# Fitting a nanobody to a Chryseobacterium RNA ligase

The chemical problem at this site is to cover greasy side chains without stranding the polar groups among them. The target, a 2'-5' RNA ligase from an unclassified Chryseobacterium (possibly a single domain of it), presents a strand edge, a neighbouring helix and loops bearing acidic residues.

Target sequence: MREFTEKDLYELAEKIEEFKAKNSQAIKQPHITIGYQGDIESTNYANQIANRLTESGNNIESIILFSSGNAEDHYSISSAPDNSILVEIFSEK

Starting nanobody: QVQLQESGGGLVQAGGSLTLSCAVSGLTSGIKITGWFRQAPGKEREFVAAINRSGYYTYYTDSVKGRFTISRDNAKNTVFLQMNSLKPEDTAVYYCAATTNPYLDAAYNPEVYGYWGQGTQVTVSS

Structure prediction before any mutation:
Amino acid sequence: MREFTEKDLYELAEKIEEFKAKNSQAIKQPHITIGYQGDIESTNYANQIANRLTESGNNIESIILFSSGNAEDHYSISSAPDNSILVEIFSEK
Amino acid sequence: QVQLQESGGGLVQAGGSLTLSCAVSGLTSGIKITGWFRQAPGKEREFVAAINRSGYYTYYTDSVKGRFTISRDNAKNTVFLQMNSLKPEDTAVYYCAATTNPYLDAAYNPEVYGYWGQGTQVTVSS
């Protein structure tokens, strides 16, 4: 099972801030939606990420089952339908 | 410190419609999901529908899909359940519930919800 480390948190936080800066007109909500693929490993990884982002002062509004994308990256960042930031967490393959 | 108050229940003929309302008040800032449950006499409380705070993500039990619609008006802190094509099997006490848990796919589980309304009776006659 993947561990979400302090280094991983720093990198994710930087990617979120870069995404906000590049997409300031699209992101109207200051909260994060987490999507994950529902297997045991990705659920555990999503829980770690949600906990660490919350401890860092982020607002996690929704965590949803989201079956899309490939496992090449651990996660991706995009706009959610509610104009929040979507962090989609992929299963390990 | 969260209060939920249901309204809109009543007696209706099969094929008819009702709209239930759930007014949410108190310290609501931590509430992530609001849902509806129902309990018929002699049966366990069952999940009906849930909606996240933004209103964009919804979840329904299979038996109500296409007939029931959950929605919300965040300006009024109110969640609605529009019930159409009602059947005698929909007869139950309907409960509004709220949780700080953001996991929408856990919303079916009543143990996830920390706040409950008093319930409103819906009776569908043939």

Every structure and every effect on binding here is computed rather than measured. Numbering is sequential along each chain, not by an antibody scheme. Each mutant is made from, and compared with, the incumbent, the best nanobody so far.

## CDR2, CDR3 and the target's strand

Does changing Asn52 to Thr weaken binding?

Prediction: Yes, it does. In CDR2, Asn52 hydrogen-bonds to the target's Ser62, and the mutant cannot be placed reliably. Threonine is also polar, but may be too short to make that bond.

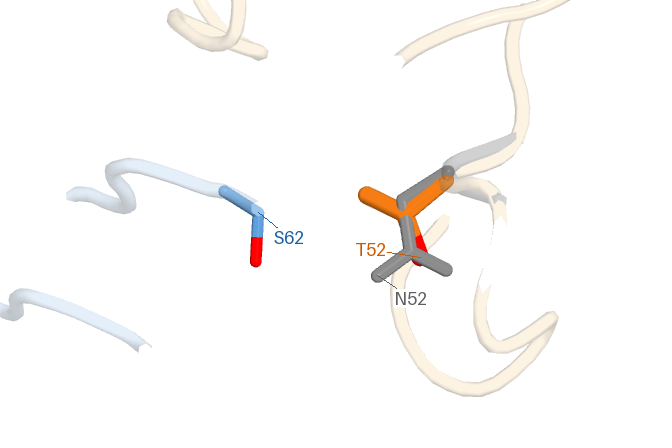
Asn52 to Thr beside the target's Ser62, with the old side chain gray, the new one orange and target residues blue. These views use one predicted model apiece and draw its polar contacts as dashes; the text follows the consensus of the predictions, so the two can differ.

Does Glu111 to Arg compromise binding relative to the incumbent?

Prediction: No, it roughly matches it. Neither residue at this CDR3 position keeps in contact with the target, which probably explains why reversing the charge matters so little. Glu111 stays.

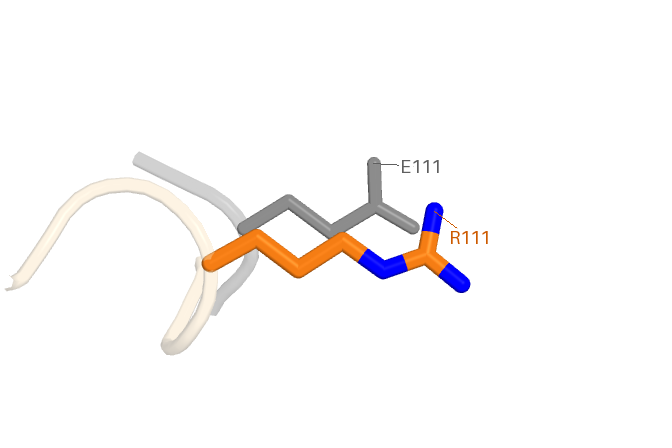
Glu111 to Arg, with no target residue near enough to draw.

Is Leu104 to Ala likely to hurt the interaction?

Prediction: Yes, it likely hurts it. Leu104 in CDR3 pairs its backbone with the target's Ile63 and rests against Ile64. The mutant's position is uncertain. Alanine has the same backbone groups, so the lost hydrophobic bulk is the likelier cause.

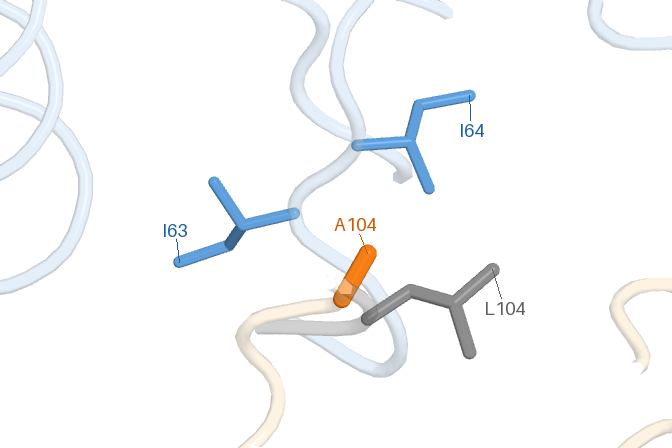
Leu104 to Ala near the target's Ile63 and Ile64.

Do Ser54 to Lys, Tyr57 to Asn, Pro102 to His and Leu104 to Tyr together weaken binding?

Prediction: Yes, greatly. In the incumbent, Ser54 bonds to the target's Asp82, Tyr57 lies against its Thr33 and Ile64, and Pro102 and Leu104 line its strand. No dependable arrangement emerges for the mutant, and no single change can be blamed.

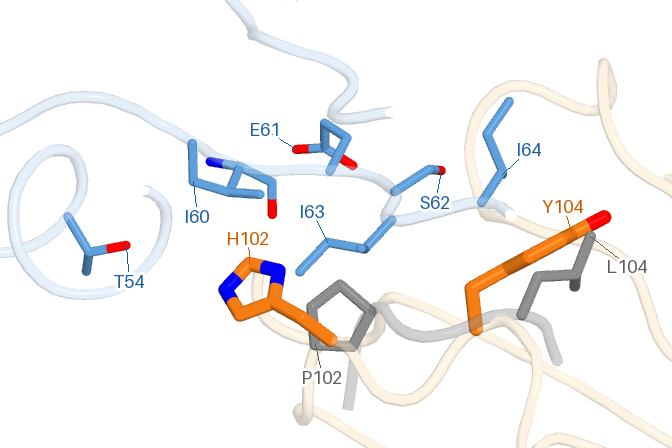
Pro102 to His and Leu104 to Tyr, overlaid on the incumbent's pose near target residues Thr54 and Ile60 through Ile64.

Do Asn52 to Gln, Tyr56 to Lys, Tyr57 to Ser and Pro102 to Ser compromise binding?

Prediction: Yes, severely, and the mutant finds no clear placement. Tyr56 only grazes the target, but Asn52, Tyr57 and Pro102 all meet its Ser62 to Ile64 stretch. Trading rings for small polar groups may leave that strand poorly covered, though the effects cannot be separated.

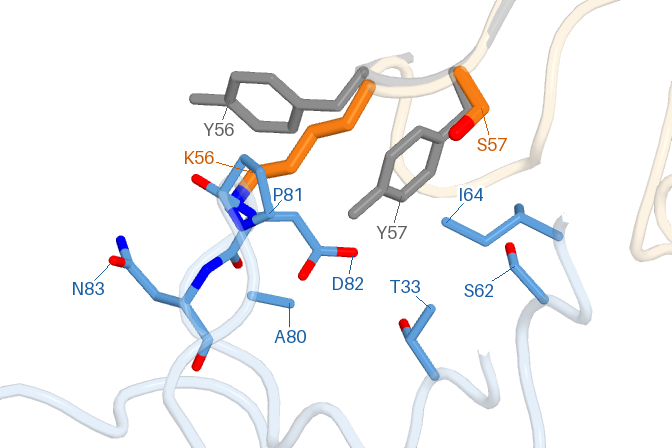
Tyr57 to Ser and Tyr56 to Lys, overlaid on the incumbent's pose near the target's Thr33, Ser62, Ile64, Pro81 and Asp82.

Is Leu104 to Val likely to hurt the interaction?

Prediction: No, it should help. Valine keeps the backbone bond to the target's Ile63 and the packing against Ile64. Elsewhere, Tyr57 gains contact with the target's Ser62 and Tyr103 with its Thr43, while Ser54 lets go of its Asp82. Valine favors strand geometry and, unlike alanine, may offer enough bulk. This mutant becomes the incumbent.

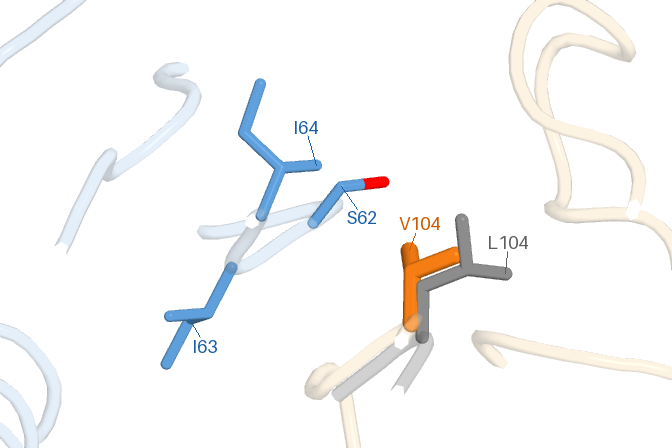
Leu104 to Val beside the target's Ser62, Ile63 and Ile64.

## The helix face and its surroundings

Do Asn52 to Ile, Arg53 to Lys, Tyr57 to Arg and Tyr103 to Ser weaken binding?

Prediction: Yes, by a wide margin. The original CDR2 residues meet the target's Glu61, Ser62 and Ile64, while Tyr103 in CDR3 reaches its helix. With both regions altered, the modelled complex is unreliable and the cause ambiguous.

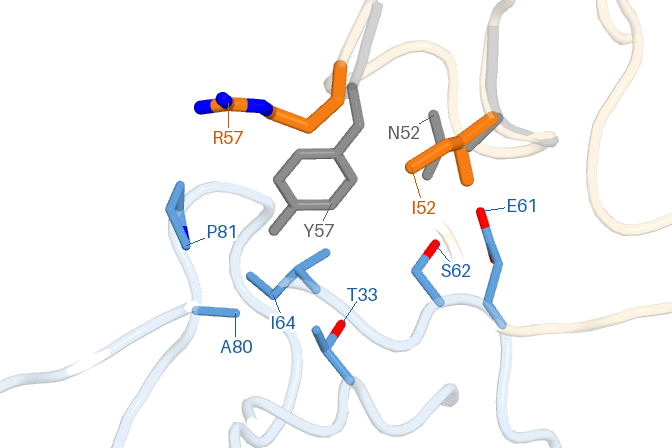
Tyr57 to Arg and Asn52 to Ile, overlaid on the incumbent's pose near the target's Thr33, Glu61, Ser62 and Ile64.

Does Tyr103 to Gly compromise binding?

Prediction: Yes, severely. The tyrosine nestles among the target's Tyr36, Thr43, Asn47 and Ile63, hydrogen-bonding to Asn47 and the Thr43 backbone. Glycine presumably leaves this space empty and loosens the loop, and the mutant has no well-defined position.

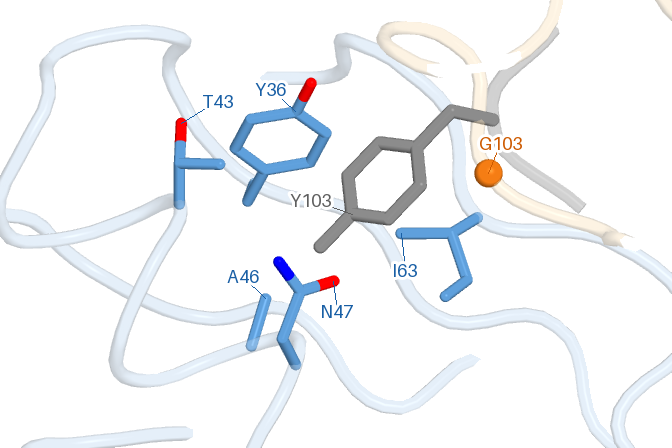
Tyr103 to Gly among the target's Tyr36, Thr43, Ala46, Asn47 and Ile63.

Is Asp105 to Ile likely to hurt the interaction?

Prediction: Yes, it likely hurts it badly. Asp105 in CDR3 hydrogen-bonds to the target's Tyr36 and sits against that ring and Leu65. Isoleucine might seem suited to such neighbours, but its side chain cannot accept the bond, and no convincing complex results.

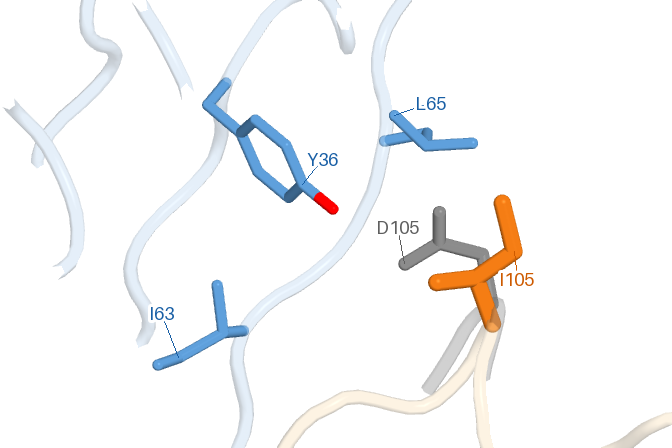
Asp105 to Ile near the target's Tyr36, Ile63 and Leu65.

Do Asn52 to Gly, Arg53 to Asn, Ser54 to Val and Tyr103 to Leu weaken binding?

Prediction: Yes, greatly, although the mutant still docks. Gly52 loses the bond to the target's Ser62, and Val54 keeps only the backbone part of serine's bonding to its Glu61. Leu103 still reaches the helix but gives up tyrosine's hydrogen bonds and its contact with the target's Ile63. New bonds, including one from Asn53 to the target's Asn59, apparently fail to compensate.

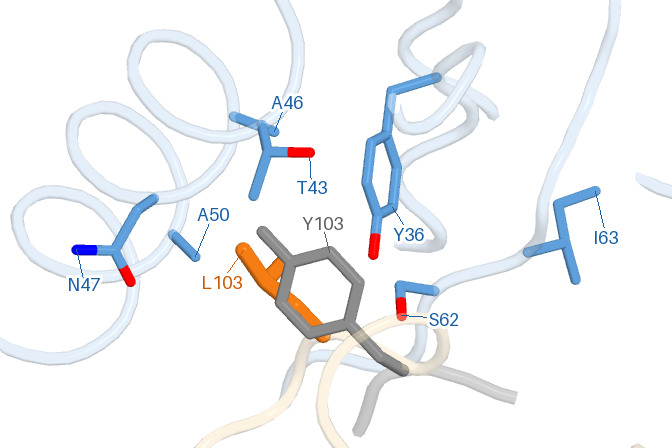
Tyr103 to Leu near the target's Tyr36, Thr43, Ala46, Asn47 and Ile63.

## The target's flanking loops

Does Lys32 to Ser compromise binding?

Prediction: Yes, it does. From CDR1, Lys32 hydrogen-bonds to the target's Asn59 and Ile60 backbone and lies along Glu61. Serine merely brushes Glu61, probably for lack of reach, and CDR3 loses some packing too.

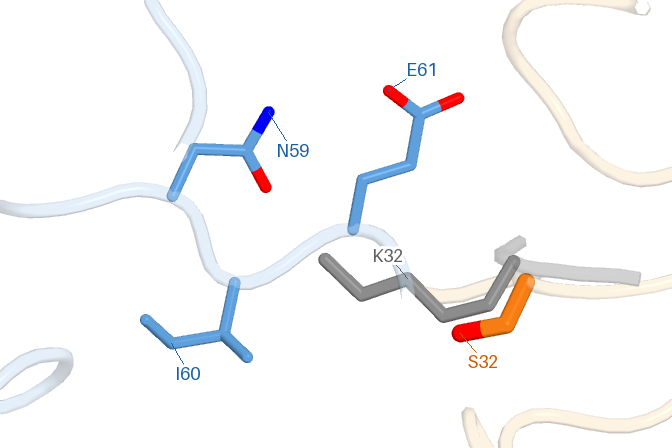
Lys32 to Ser beside the target's Asn59, Ile60 and Glu61.

Is Tyr56 to Phe likely to hurt the interaction?

Prediction: No, it should help. Tyr56 in CDR2 rests against the target's Asp82, and phenylalanine adds contact with Pro81. The hydroxyl makes no bond to the target, so removing it may let the ring settle against the proline. Phe56 joins the incumbent.

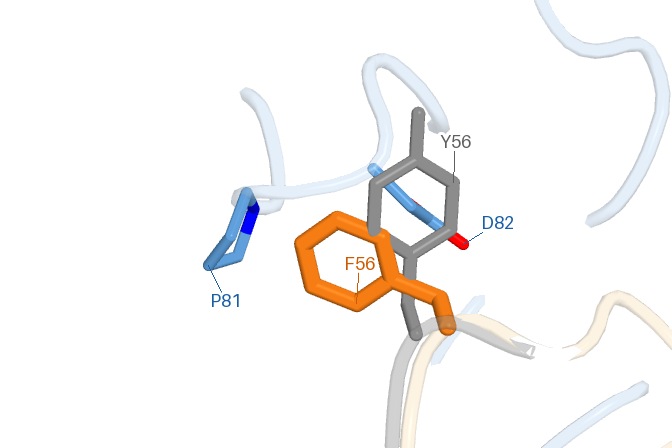
Tyr56 to Phe beside the target's Pro81 and Asp82.

## CDR3 and the neighbouring binder loops

Do Pro102 to Arg, Tyr103 to Phe, Val104 to Leu and Ala106 to Glu weaken binding?

Prediction: No, they strengthen it. Arg102 keeps proline's backbone bond to the target's Ile63, adds packing against Ala50 and Ile60, and hydrogen-bonds to Thr54 and the Ile60 backbone. Phe103 loses tyrosine's hydrogen bonds but adds the target's Ala46 to its neighbours. Leu104 holds the strand, position 106 still makes no lasting contact, and Lys32 loses its bonds to the target. Arginine's reach is a plausible benefit, but no change is tested alone. All four carry forward.

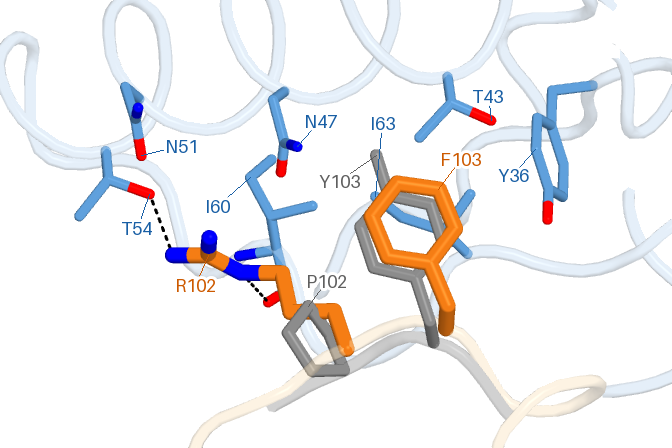
Tyr103 to Phe and Pro102 to Arg near the target's Tyr36, Thr43, Asn47, Thr54, Ile60 and Ile63.

Does Phe103 to Ser compromise binding?

Prediction: Yes, severely. The ring spans from the target's Tyr36 and Ile63 to its helix, and without it the nanobody's placement is doubtful. Since phenylalanine serves without a hydroxyl while serine and glycine fare badly, filling this space seems to matter more than hydrogen bonding.

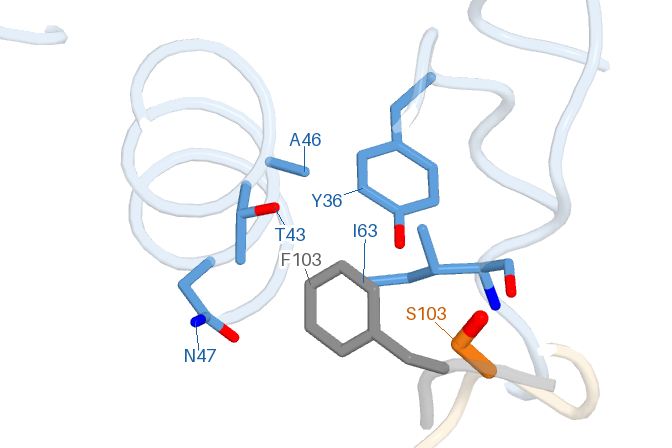
Phe103 to Ser, overlaid on the incumbent's pose among the target's Tyr36, Thr43, Ala46, Asn47 and Ile63.

Is Gly30 to Ser likely to hurt the interaction?

Prediction: No, it probably stays about the same. This CDR1 position has no persistent contact with the target either way, and Gly30 is retained.

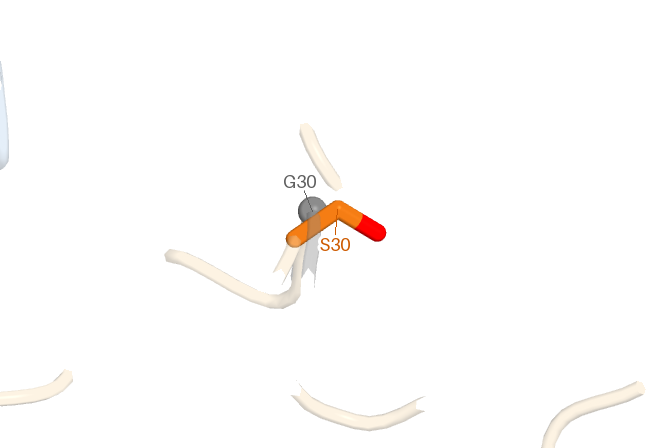
Gly30 to Ser, with no target residue within drawing range.

Do Lys32 to Asn, Asn52 to Tyr, Phe56 to Gln and Phe103 to Thr weaken binding?

Prediction: Yes, greatly, leaving no trustworthy model of the complex. Lys32 now only skims the target, but the other changes replace the partner of its Ser62 and the rings against its Pro81 and helix. Earlier single changes make positions 52 and 103 the leading suspects.

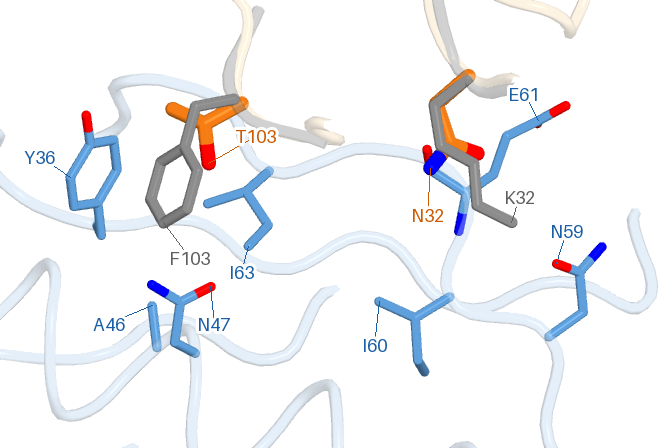
Phe103 to Thr and Lys32 to Asn, overlaid on the incumbent's pose near the target's Tyr36, Asn47, Asn59, Glu61 and Ile63.

Does Asp105 to Gly compromise binding?

Prediction: Yes, severely. Glycine loses both the bond to the target's Tyr36 and the packing against Tyr36 and Leu65. Bulky isoleucine also fares badly, which suggests that aspartate's polar group is what counts.

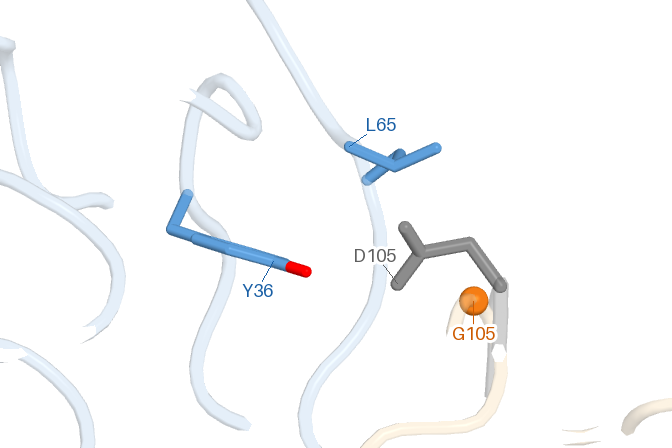
Asp105 to Gly near the target's Tyr36 and Leu65.

Are Arg53 to Phe, Ser54 to Tyr, Arg102 to Tyr and Leu104 to Pro likely to hurt the interaction?

Prediction: Yes, they likely hurt it badly, and the mutant's docking is unresolved. Arg53 and Ser54 normally engage the target's Glu61, while Arg102 and Leu104 pair with its Ile63. Proline has no backbone NH to offer that strand, though any of the changes could contribute.

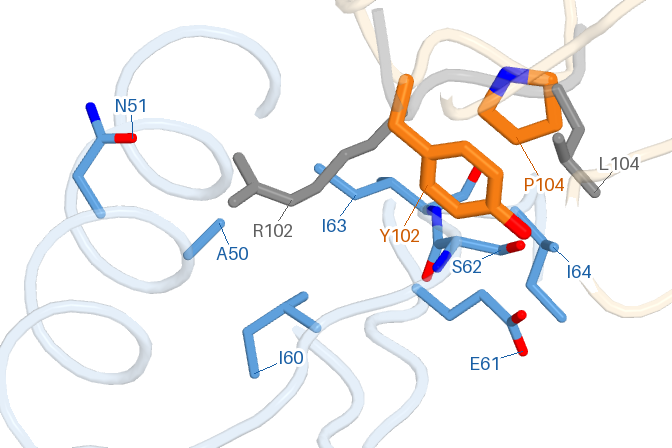
Arg102 to Tyr and Leu104 to Pro, overlaid on the incumbent's pose near target residues Ala50, Asn51 and Ile60 through Ile64.

## What the target wants

The best design differs from the start by Tyr56 to Phe, Pro102 to Arg, Tyr103 to Phe and Ala106 to Glu, with position 104 back at leucine. Its predicted binding is far better than the start's, and its interface is modelled with confidence.

Final nanobody: QVQLQESGGGLVQAGGSLTLSCAVSGLTSGIKITGWFRQAPGKEREFVAAINRSGFYTYYTDSVKGRFTISRDNAKNTVFLQMNSLKPEDTAVYYCAATTNRFLDEAYNPEVYGYWGQGTQVTVSS

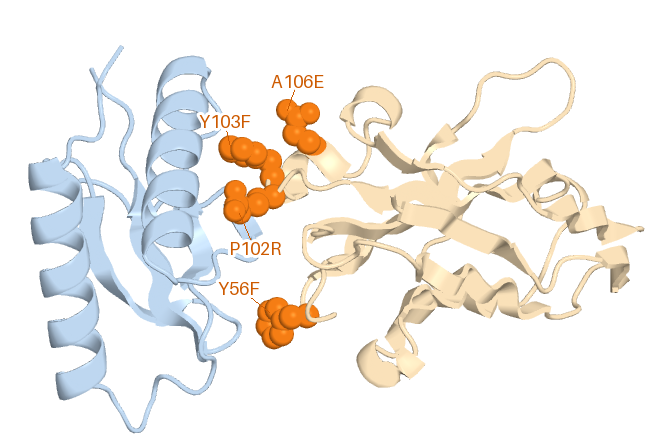
The final complex, with the target pale blue, the binder pale orange and side chains that differ from the start as orange spheres.

The predictions favor a CDR3 that pairs with the backbone of the target's Ile63 through positions 102 and 104. They favor an aromatic ring at 103 between strand and helix, valine or leucine at 104 against the target's Ile64, and aspartate at 105 for its Tyr36. Arginine at 102 reaches the helix, though its support comes only from a combined mutant.

In CDR2, they favor Asn52 for the target's Ser62 and Phe56 for its Pro81. Arg53 and Ser54 at the target's Glu61, and Tyr57 at its Ile64, persist but are never tested singly. Lys32 is preferred to serine while it bonds to the target's loop, but its final role looks minor.

The changes to avoid are small side chains at 103 or 104, loss of the carboxylate at 105, and replacement of several contacting residues with unlike chemistry. The changes tried away from the target, at 30 and 111, make little predicted difference.